Q: This site poses a mixed chemical problem. Most of it is greasy helix surface, with residues such as L18, F28, M42, V46, L49 and F50, yet acids (D8, D31, D34, D100) and bases (R45, K92) are scattered around it. A binder has to cover the grease without stranding the charges. The target is a bacterial protein, the Tetracyclin repressor-like C-terminal domain-containing protein.
Target sequence: MAATLREDASMHRLWYDLRNQSLFEESFRDDVLDIDQSLERMIWRVVGLFTELVGSSPAVSPSMAYALFDGLFQQALLRCLSGCESAAADLKASVAQLLDQLVVSV
The starting binder is an 85-residue minibinder.
Starting sequence: DRKDRREDRKDRRDDAKERIIDLLDKIFRLLMRNFRRYYKALKRDDDDDDKDDGDDDYKKLYKKLLKAMKFAIDDFDDDLDDILQ

Predicted complex (target, then binder):
């Protein structure tokens, strides 16, 4: 996630623009939802691996996990575009904290 | 020894987080590489037709971007099991 913020910023901006446009443009919605669901499945597989590595189980739904990762990434992208030099490192730290919240404690 | 067990448990959890963070970096890098490849191919095909500023032209471009993203994800999904080992 964090490694792509600066190098691929224009592609990330295009994705967020397309997803926002689907709120207004009906002809994009099915394709945007399909892509969004595919990204959710990829994130959920990663969360599943983490739960196995730590010997726990998920504390959230697939849609909740995806929304949390997406929100962290979108915020980090905006900070990076605004000139925050620590945006990538801060995103990495936020992801580490998020992972602790995605699994059942104890 | 209790100190050794506590250190091992902390190390294991920290290792798991680092593995997941590195995995997410690999996934995003591969997705962006695939998306850039398909987007450039689709944009080159449109250079001859992209002279007008109508709304239909912008909708056609966005639909091509969505198609490129779908191809990028489908290509990546076949290799995802190997990456998640």
């Amino acid at each position: 996630m964090a490694a792509t913020l600066r190098e691929d910023a224009s592609m990330h901006r295009l994705w967020y623009d397309l997803r926002n446009q689907s709120l207004f443009e009906e002809s994009f919605r099915d394709d945007v939802l399909d892509i969004d669901q595919s990204l959710e499945r990829m994130i959920w597989r990663v969360v599943g691996l983490f739960t196995e590595l730590v010997g726990s189980s998920p504390a959230v739904s697939p849609s909740m996990a995806y929304a949390l990762f997406d929100g962290l990434f979108q915020q980090a992208l905006l900070r990076c575009l605004s000139g925050c030099e620590s945006a990538a490192a801060d995103l990495k730290a936020s992801v580490a904290q998020l992972l602790d919240q995605l699994v059942v404690s104890v | 020894d209790r100190k050794d067990r506590r250190e091992d448990r902390k190390d294991r959890r920290d290792d798991a987080k680092e593995r997941i963070i590195d995995l997410l970096d690999k996934i995003f890098r591969l997705l962006m590489r695939n998306f850039r490849r398909y987007y450039k191919a689709l944009k080159r095909d449109d250079d001859d037709d992209d002279k007008d500023d109508g709304d239909d032209d912008y909708k056609k471009l966005y639909k091509k971007l969505l198609k490129a993203m779908k191809f990028a994800i489908d290509d990546f999904d076949d290799d995802l099991d190997d990456i998640l080992q």
How does it meet that surface?

A: With two helices. On helix 1, the binder's I20, L23 and L24 cover target residues including V46, while its K17 pairs with the target's D100. On helix 2, the binder's L65, L66 and I73 cover L18, F28 and I35, while its K70 faces D34. All of this is computed: the structures are predictions, the verdicts on binding are too, and nothing has been measured.

Q: Start with helix 2. What happens to binding if we go with D77E?

A: Nothing much; predicted binding is roughly unchanged, and the working design stays as it is. D77 has no lasting contact with the target. The longer E77 forms a salt bridge with the target's R41, while the binder's I73 loses its contact with S38. The new bridge probably adds little because charges at a surface are already well served by water.

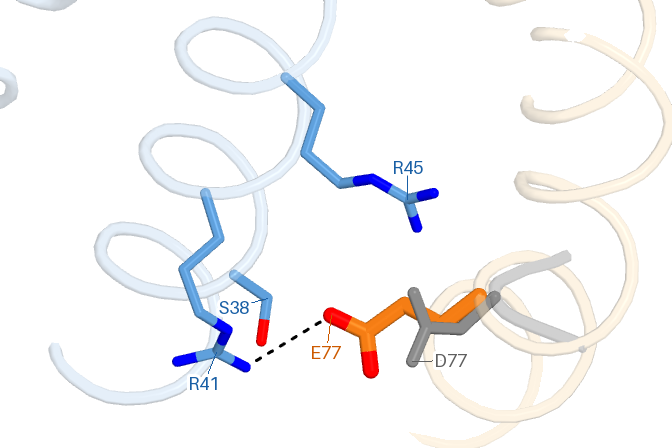
Close-up of D77E, with the old side chain gray, the new one orange and target residues S38, R41 and R45 blue. Here and below, any dashes link polar atoms that lie close in one sampled model; the text goes by what most predictions agree on, which may be fewer bonds.

Q: On helix 1, is F35W a gain-of-affinity substitution?

A: Yes, affinity is predicted to improve, and W35 joins the working design. F35 touches only the target's M11. W35 keeps M11 and adds L14, W15 and L18. The likely reason is size: a larger aromatic ring covers more of a greasy patch. Nearby, the binder's R29 also gains a salt bridge with E7.

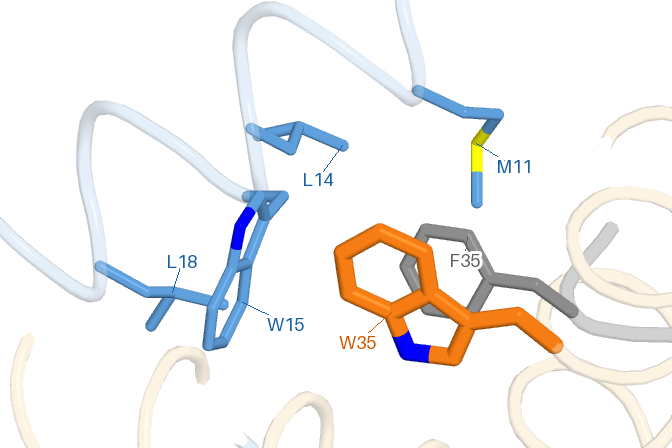
Close-up of F35W, with target residues M11, L14, W15 and L18.

Q: Now L66R on helix 2. Is this mutant a stronger or weaker binder than the working design?

A: Weaker, by prediction, so L66 stays. L66 sits among the target's L18, F28, D31 and V32. R66 still touches L18, F28 and V32 and gains a salt bridge with D31. That bridge apparently doesn't repay the cost of putting a charge among greasy neighbours.

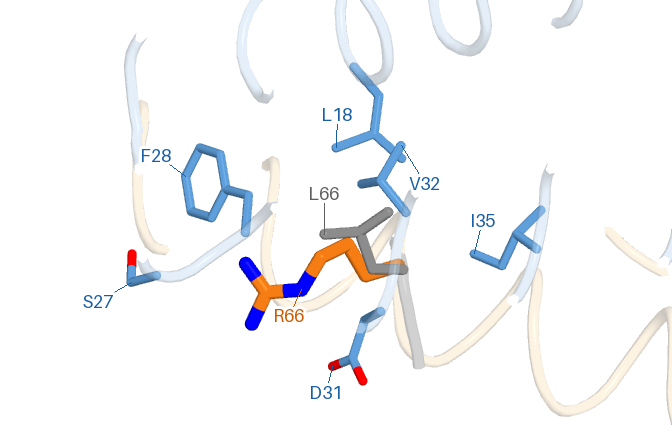
Close-up of L66R, with target residues L18, S27, F28, D31, V32 and I35.

Q: Characterise the effect of I21L, K70P and L84V together.

A: Unfavourable: binding is predicted to suffer, and none of the three is kept. On helix 1, L21 stays on the target's K92 but trades A96 for V95. On helix 2, P70 loses K70's salt bridges with D31 and D34, and V84 swaps R45 for L49. Proline also tends to disrupt a helix, which may contribute, but this mutant can't divide the blame.

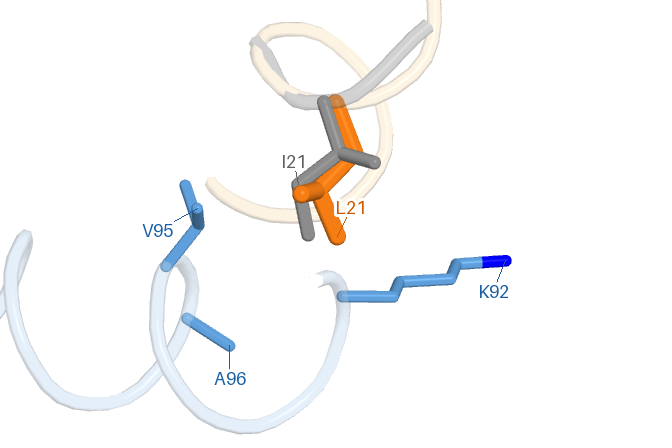
Close-up of I21L, with target residues K92, V95 and A96.

Q: Is the combination of L23N, K59Q and L84K likely to be harmful to binding?

A: Yes, likely harmful, so the working design stands. On helix 1, position 23 only grazes the target's L49 before and after. On helix 2, Q59 keeps F28 but loses K59's salt bridge with E25, and K84 loses L84's contact with R45. A neutral side chain can't replace the lysine's charge pairing, though the loss can't be pinned on any one change.

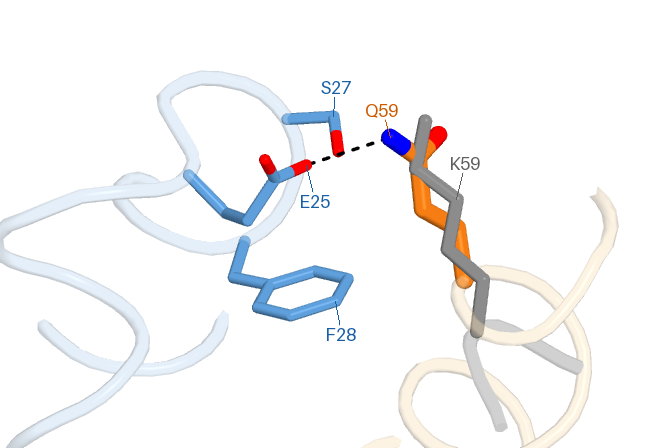
Close-up of K59Q, with target residues E25, S27 and F28.

Q: Back to helix 1. What happens to binding if we go with R36H?

A: It's expected to hold about level, and R36 remains. R36 forms a salt bridge with the target's D8 and rests against M11. H36 keeps only M11. The bridge to D8 seems to be worth little here.

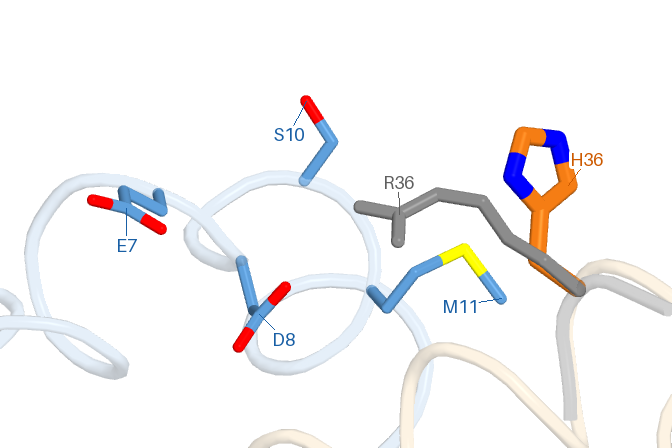
Close-up of R36H, with target residues E7, D8, S10 and M11.

Q: Is D77N, on helix 2, a gain-of-affinity substitution?

A: No, predicted affinity is unchanged, and D77 stays. D77 only grazes the target's R45, and N77 only grazes M42. The binder's I73 loses M42 as well. With so little contact at position 77, removing its charge has little to act on.

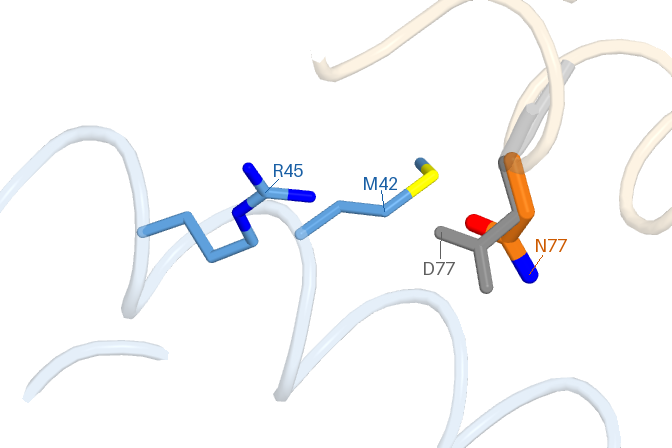
Close-up of D77N, with target residues M42 and R45.

Q: Take L24W and R36G on helix 1 with I73L on helix 2. Is this mutant a stronger or weaker binder than the working design?

A: Neither; it's predicted to be about on par, and the changes are dropped. W24 keeps the target's M1, V46 and F69 and adds I43. G36 loses the salt bridge with D8 and nearly all contact with M11. L73 keeps I35 and S38 but loses M42. Small gains and losses may cancel, but the mutant doesn't show which matter.

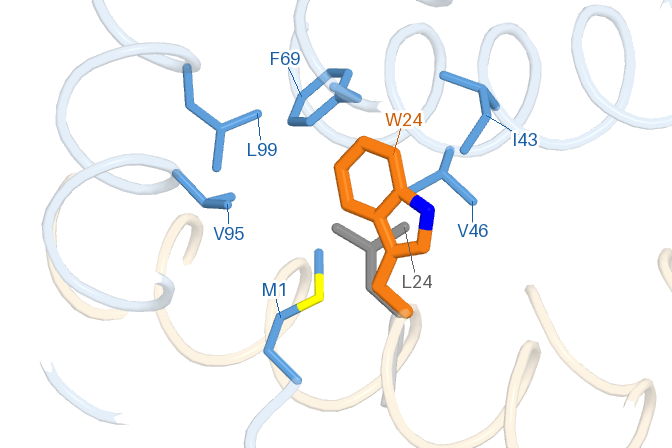
Close-up of L24W, with target residues M1, I43, V46, F69, V95 and L99.

Q: Characterise the effect of F28L and R36Y on helix 1, together with Y62W on helix 2.

A: Neutral: predicted binding is essentially unaltered, and the working design carries on. L28 keeps the target's T4 and F73 and swaps M1 for H12. Y36 keeps M11 without the bridge to D8. W62 loses Y62's hydrogen bond to D17 but still covers L18, Q21 and F28. One large aromatic replacing another may be why position 62 copes.

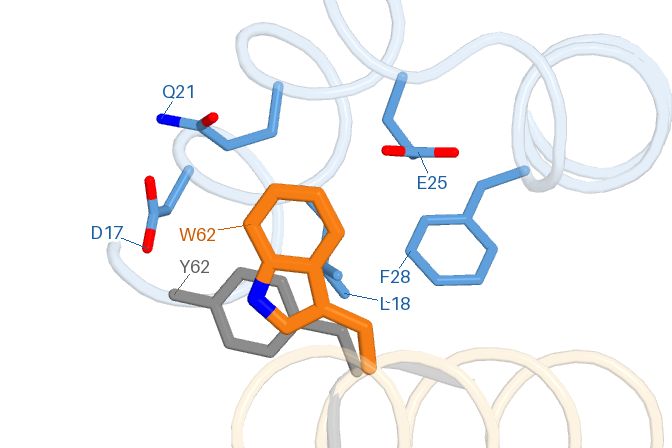
Close-up of Y62W, with target residues D17, L18, Q21, E25 and F28.

Q: Is W35Y on helix 1, with Y62M and L84E on helix 2, likely to be harmful to binding?

A: Yes, and severely: the predicted loss is large, so all three are rejected. Y35 keeps the target's M11 but loses L14, W15 and L18. M62 keeps L18 but loses Q21, F28 and the hydrogen bond to D17. E84 loses R45. The binder's K70 also gives up its salt bridge with D31. Losing aromatic cover at two positions is a plausible cause, but the three changes aren't separated.

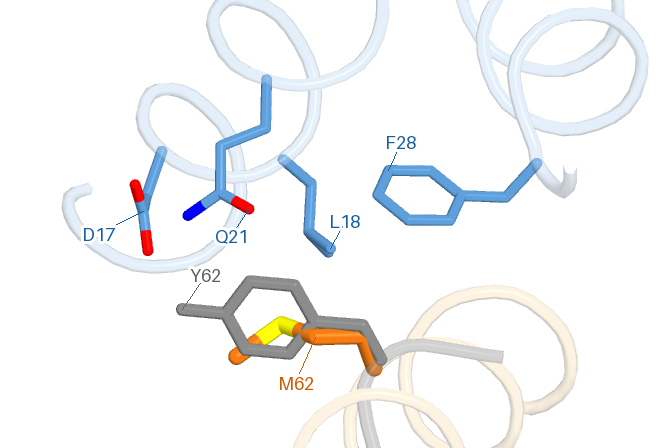
Close-up of Y62M, with target residues D17, L18, Q21 and F28.

Q: What happens to binding if we go with F28Y alone, on helix 1?

A: Very little; it's predicted to stay about the same, and F28 is kept. Y28 holds on to the target's M1, T4 and F73 and also reaches H12 and I43. The ring is preserved, and the added hydroxyl appears to be tolerated without paying for itself.

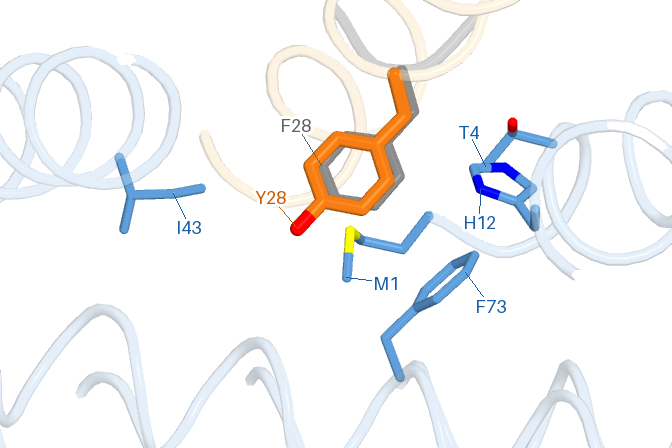
Close-up of F28Y, with target residues M1, T4, H12, I43 and F73.

Q: Is R12K on helix 1, with L66F and L84K on helix 2, a gain-of-affinity combination?

A: No, it's predicted to reduce affinity, and the working design is unchanged. R12 only grazes the target's L53, and K12 loses even that. F66 keeps all of L66's contacts and adds I35. K84 touches L49 but sits close to R45, and two positive charges repel. That is one possible cause, not an isolated one.

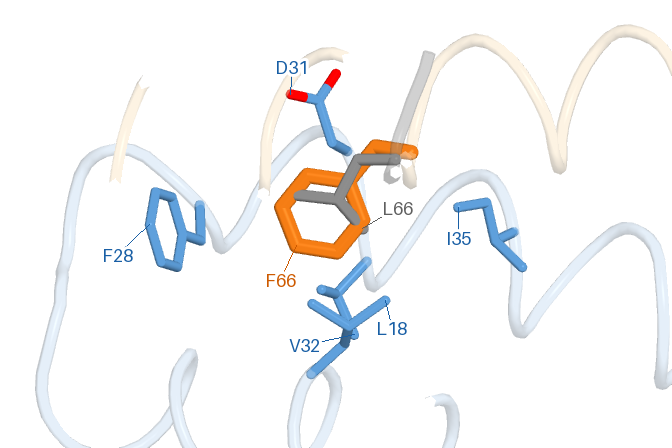
Close-up of L66F, with target residues L18, F28, D31, V32 and I35.

Q: I21L appeared earlier in a group. By itself, is this mutant a stronger or weaker binder than the working design?

A: Neither, on prediction: the two are about level, and I21 stays. As before, L21 keeps the target's K92 and exchanges A96 for V95. Isoleucine and leucine are alike in size and greasiness, which fits. It also suggests that the earlier group's loss comes mainly from K70P, L84V or both.

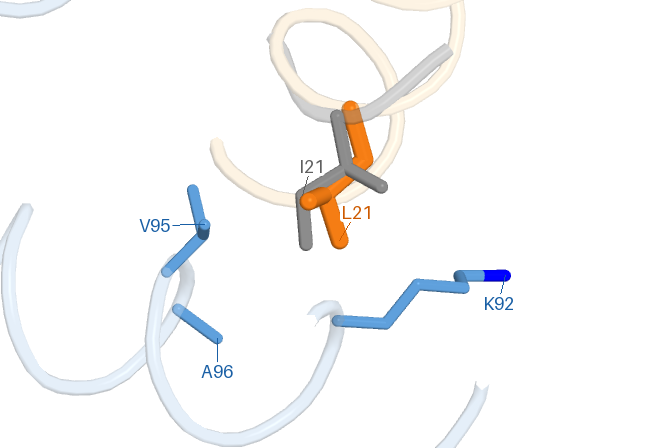
Close-up of I21L on its own, with target residues K92, V95 and A96.

Q: Characterise the effect of R29Y, on helix 1.

A: Neutral: binding is predicted to be unaltered, and R29 remains. R29 lies on the target's T4 and forms a salt bridge with E7. Y29 has only slight contact with T4, E7 and D8. Losing the charge pair costs nothing visible, so that bridge probably contributes little.

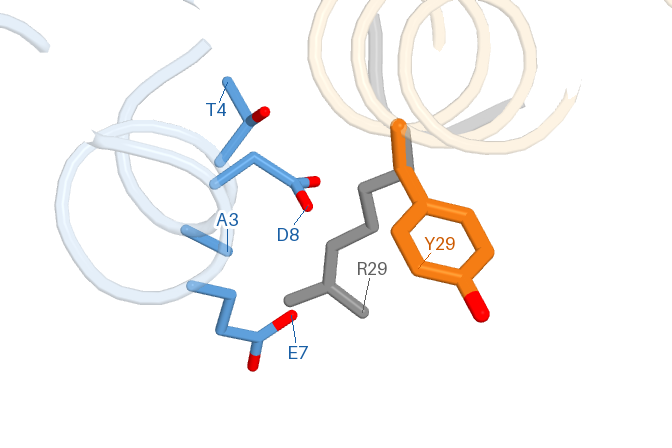
Close-up of R29Y, with target residues A3, T4, E7 and D8.

Q: Is I21L with F28Y on helix 1, plus L66I on helix 2, likely to be harmful to binding?

A: No, likely neutral, and the working design stays put. L21 again trades the target's A96 for V95, Y28 keeps M1, T4 and F73, and I66 keeps L18, F28, D31 and V32. Each change preserves the greasy or aromatic character of its position, which probably explains the even result.

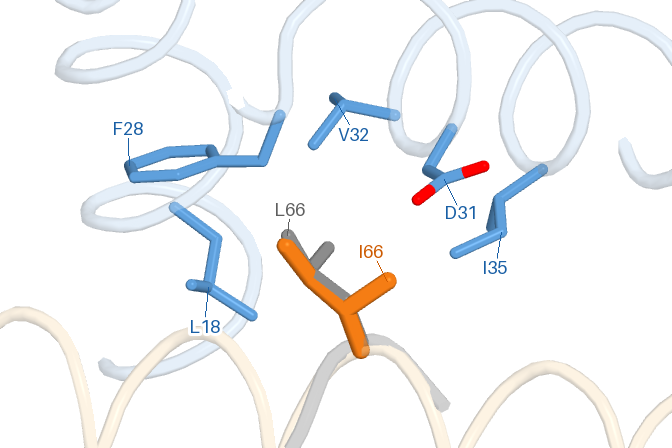
Close-up of L66I, with target residues L18, F28, D31, V32 and I35.

Q: Return to position 29 on helix 1. What happens to binding if we go with R29F?

A: No real change is predicted, and R29 is retained. F29 loses the salt bridge with the target's E7 and only brushes T4 and D8. As with tyrosine, an uncharged ring here seems neither to help nor to hurt.

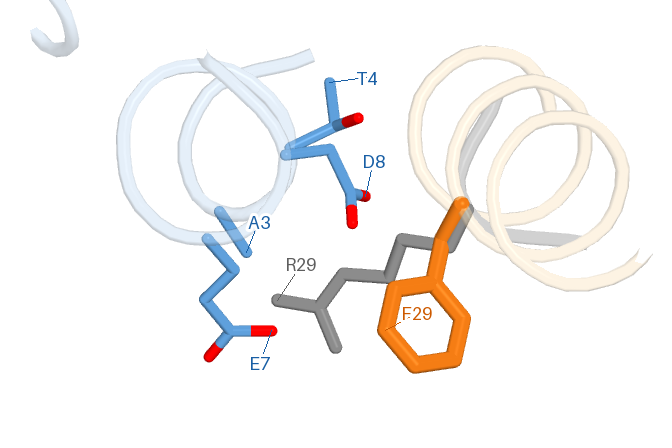
Close-up of R29F, with target residues A3, T4, E7 and D8.

Q: Is K17M on helix 1, with K59N and I73F on helix 2, a gain-of-affinity combination?

A: No, predicted affinity falls, so none of it is carried forward. M17 covers the target's F50, A96 and L99 but loses K17's salt bridge with D100. N59 barely reaches E25 and F28, losing another bridge. F73 keeps S38 and gains L39 but loses I35 and M42. Two lost charge pairs may matter, though the changes can't be told apart.

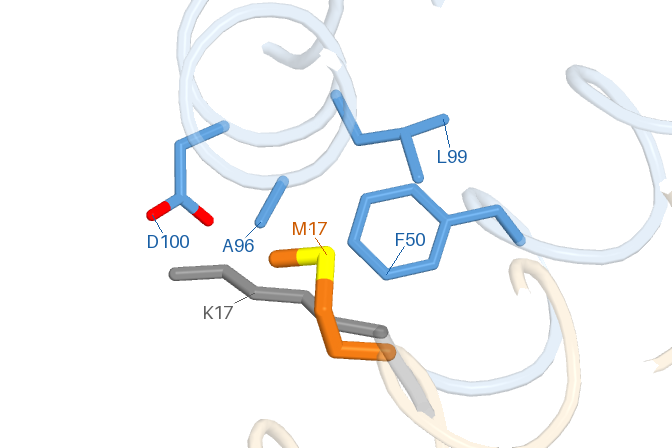
Close-up of K17M, with target residues F50, A96, L99 and D100.

Q: Take F71K, F76T and L84M, all on helix 2. Is this mutant a stronger or weaker binder than the working design?

A: Stronger, by prediction, and all three changes enter the working design. Position 71 has no lasting contact with the target either way. T76 keeps F76's contact with M42. M84 keeps R45 and adds L49, perhaps because methionine's long, flexible, greasy chain suits both. Still, the gain belongs to the group, and no single change can claim it.

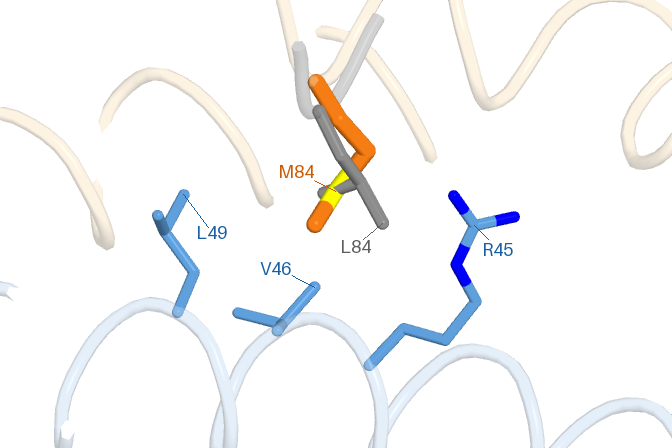
Close-up of L84M, with target residues R45, V46 and L49.

Q: Characterise the effect of D81L, also on helix 2.

A: Neutral: predicted binding is about the same, and D81 stays. D81 forms a salt bridge with the target's R45, while L81 has no lasting contact. The binder's Y58 also loses its hydrogen bond to Q21. The contacts alone would suggest a loss, so they don't explain this result.

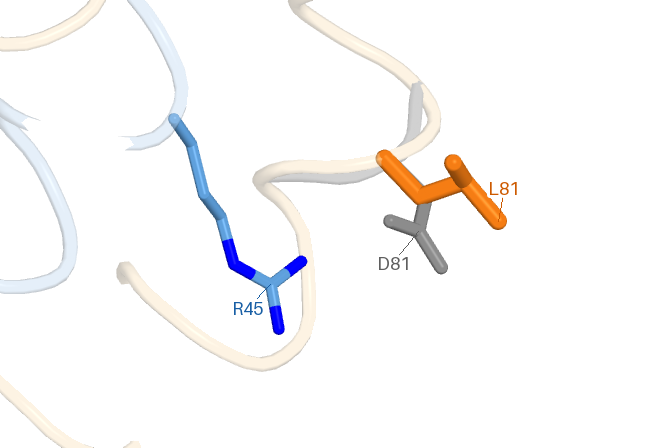
Close-up of D81L, with target residue R45.

Q: Which design stands best at the end, and how does it differ from the start?

A: The best is the mutant that introduces F71K, F76T and L84M on top of F35W. It's predicted to bind better than the start, with a confidently modelled interface, though whether it binds in reality is unknown.
Final sequence: DRKDRREDRKDRRDDAKERIIDLLDKIFRLLMRNWRRYYKALKRDDDDDDKDDGDDDYKKLYKKLLKAMKKAIDDTDDDLDDIMQ

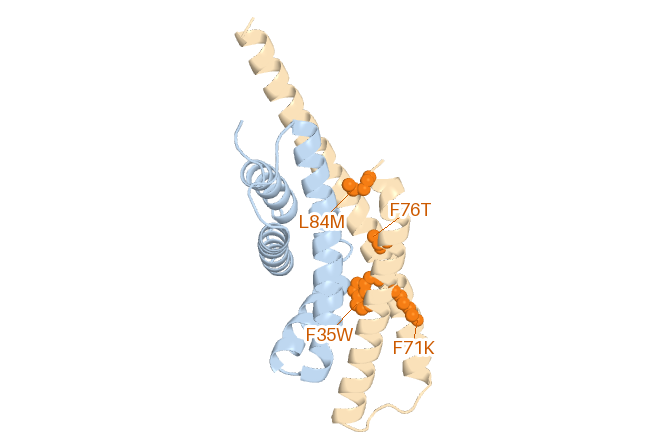
The whole final complex, with the target pale blue, the binder pale orange and the side chains that differ from the start shown as orange spheres.

Q: So what does this target want from a binder?

A: The predictions favor greasy cover first. Position 35 carries the clearest lesson: tryptophan, tested alone, beats phenylalanine by covering M11, L14, W15 and L18 on the target. Tyrosine there appears only in the group with the large loss.

Position 66 wants an uncharged, greasy side chain among L18, F28 and V32. Leucine serves, isoleucine is tolerated within a neutral group, and arginine alone weakens binding despite its bridge to D31. Phenylalanine's one appearance, in a weaker group, leaves it undecided.

Position 62 seems to suit a large aromatic facing L18, Q21 and F28. Tyrosine and tryptophan both hold up, while methionine is doubtful. Positions 21 and 28 accept close relatives: leucine for isoleucine, tyrosine for phenylalanine.

At position 84, methionine belongs to the best design, whereas valine, lysine and glutamate occur only in weaker groups. None is tested alone, so that is a lean towards a long, greasy chain near R45 and L49, not a rule.

Charges need more selective treatment. Keeping lysine at 17, opposite D100, and at 59, opposite E25, is the cautious choice, since their replacements occur only in weaker groups. Proline at 70 is best avoided for a similar reason. By contrast, losing the bridges from R29 to E7, from R36 to D8 or from D81 to R45 brings no predicted penalty, and gaining one from position 77 to R41 brings no benefit. The thing to avoid is buying a salt bridge by putting charge into the greasy core.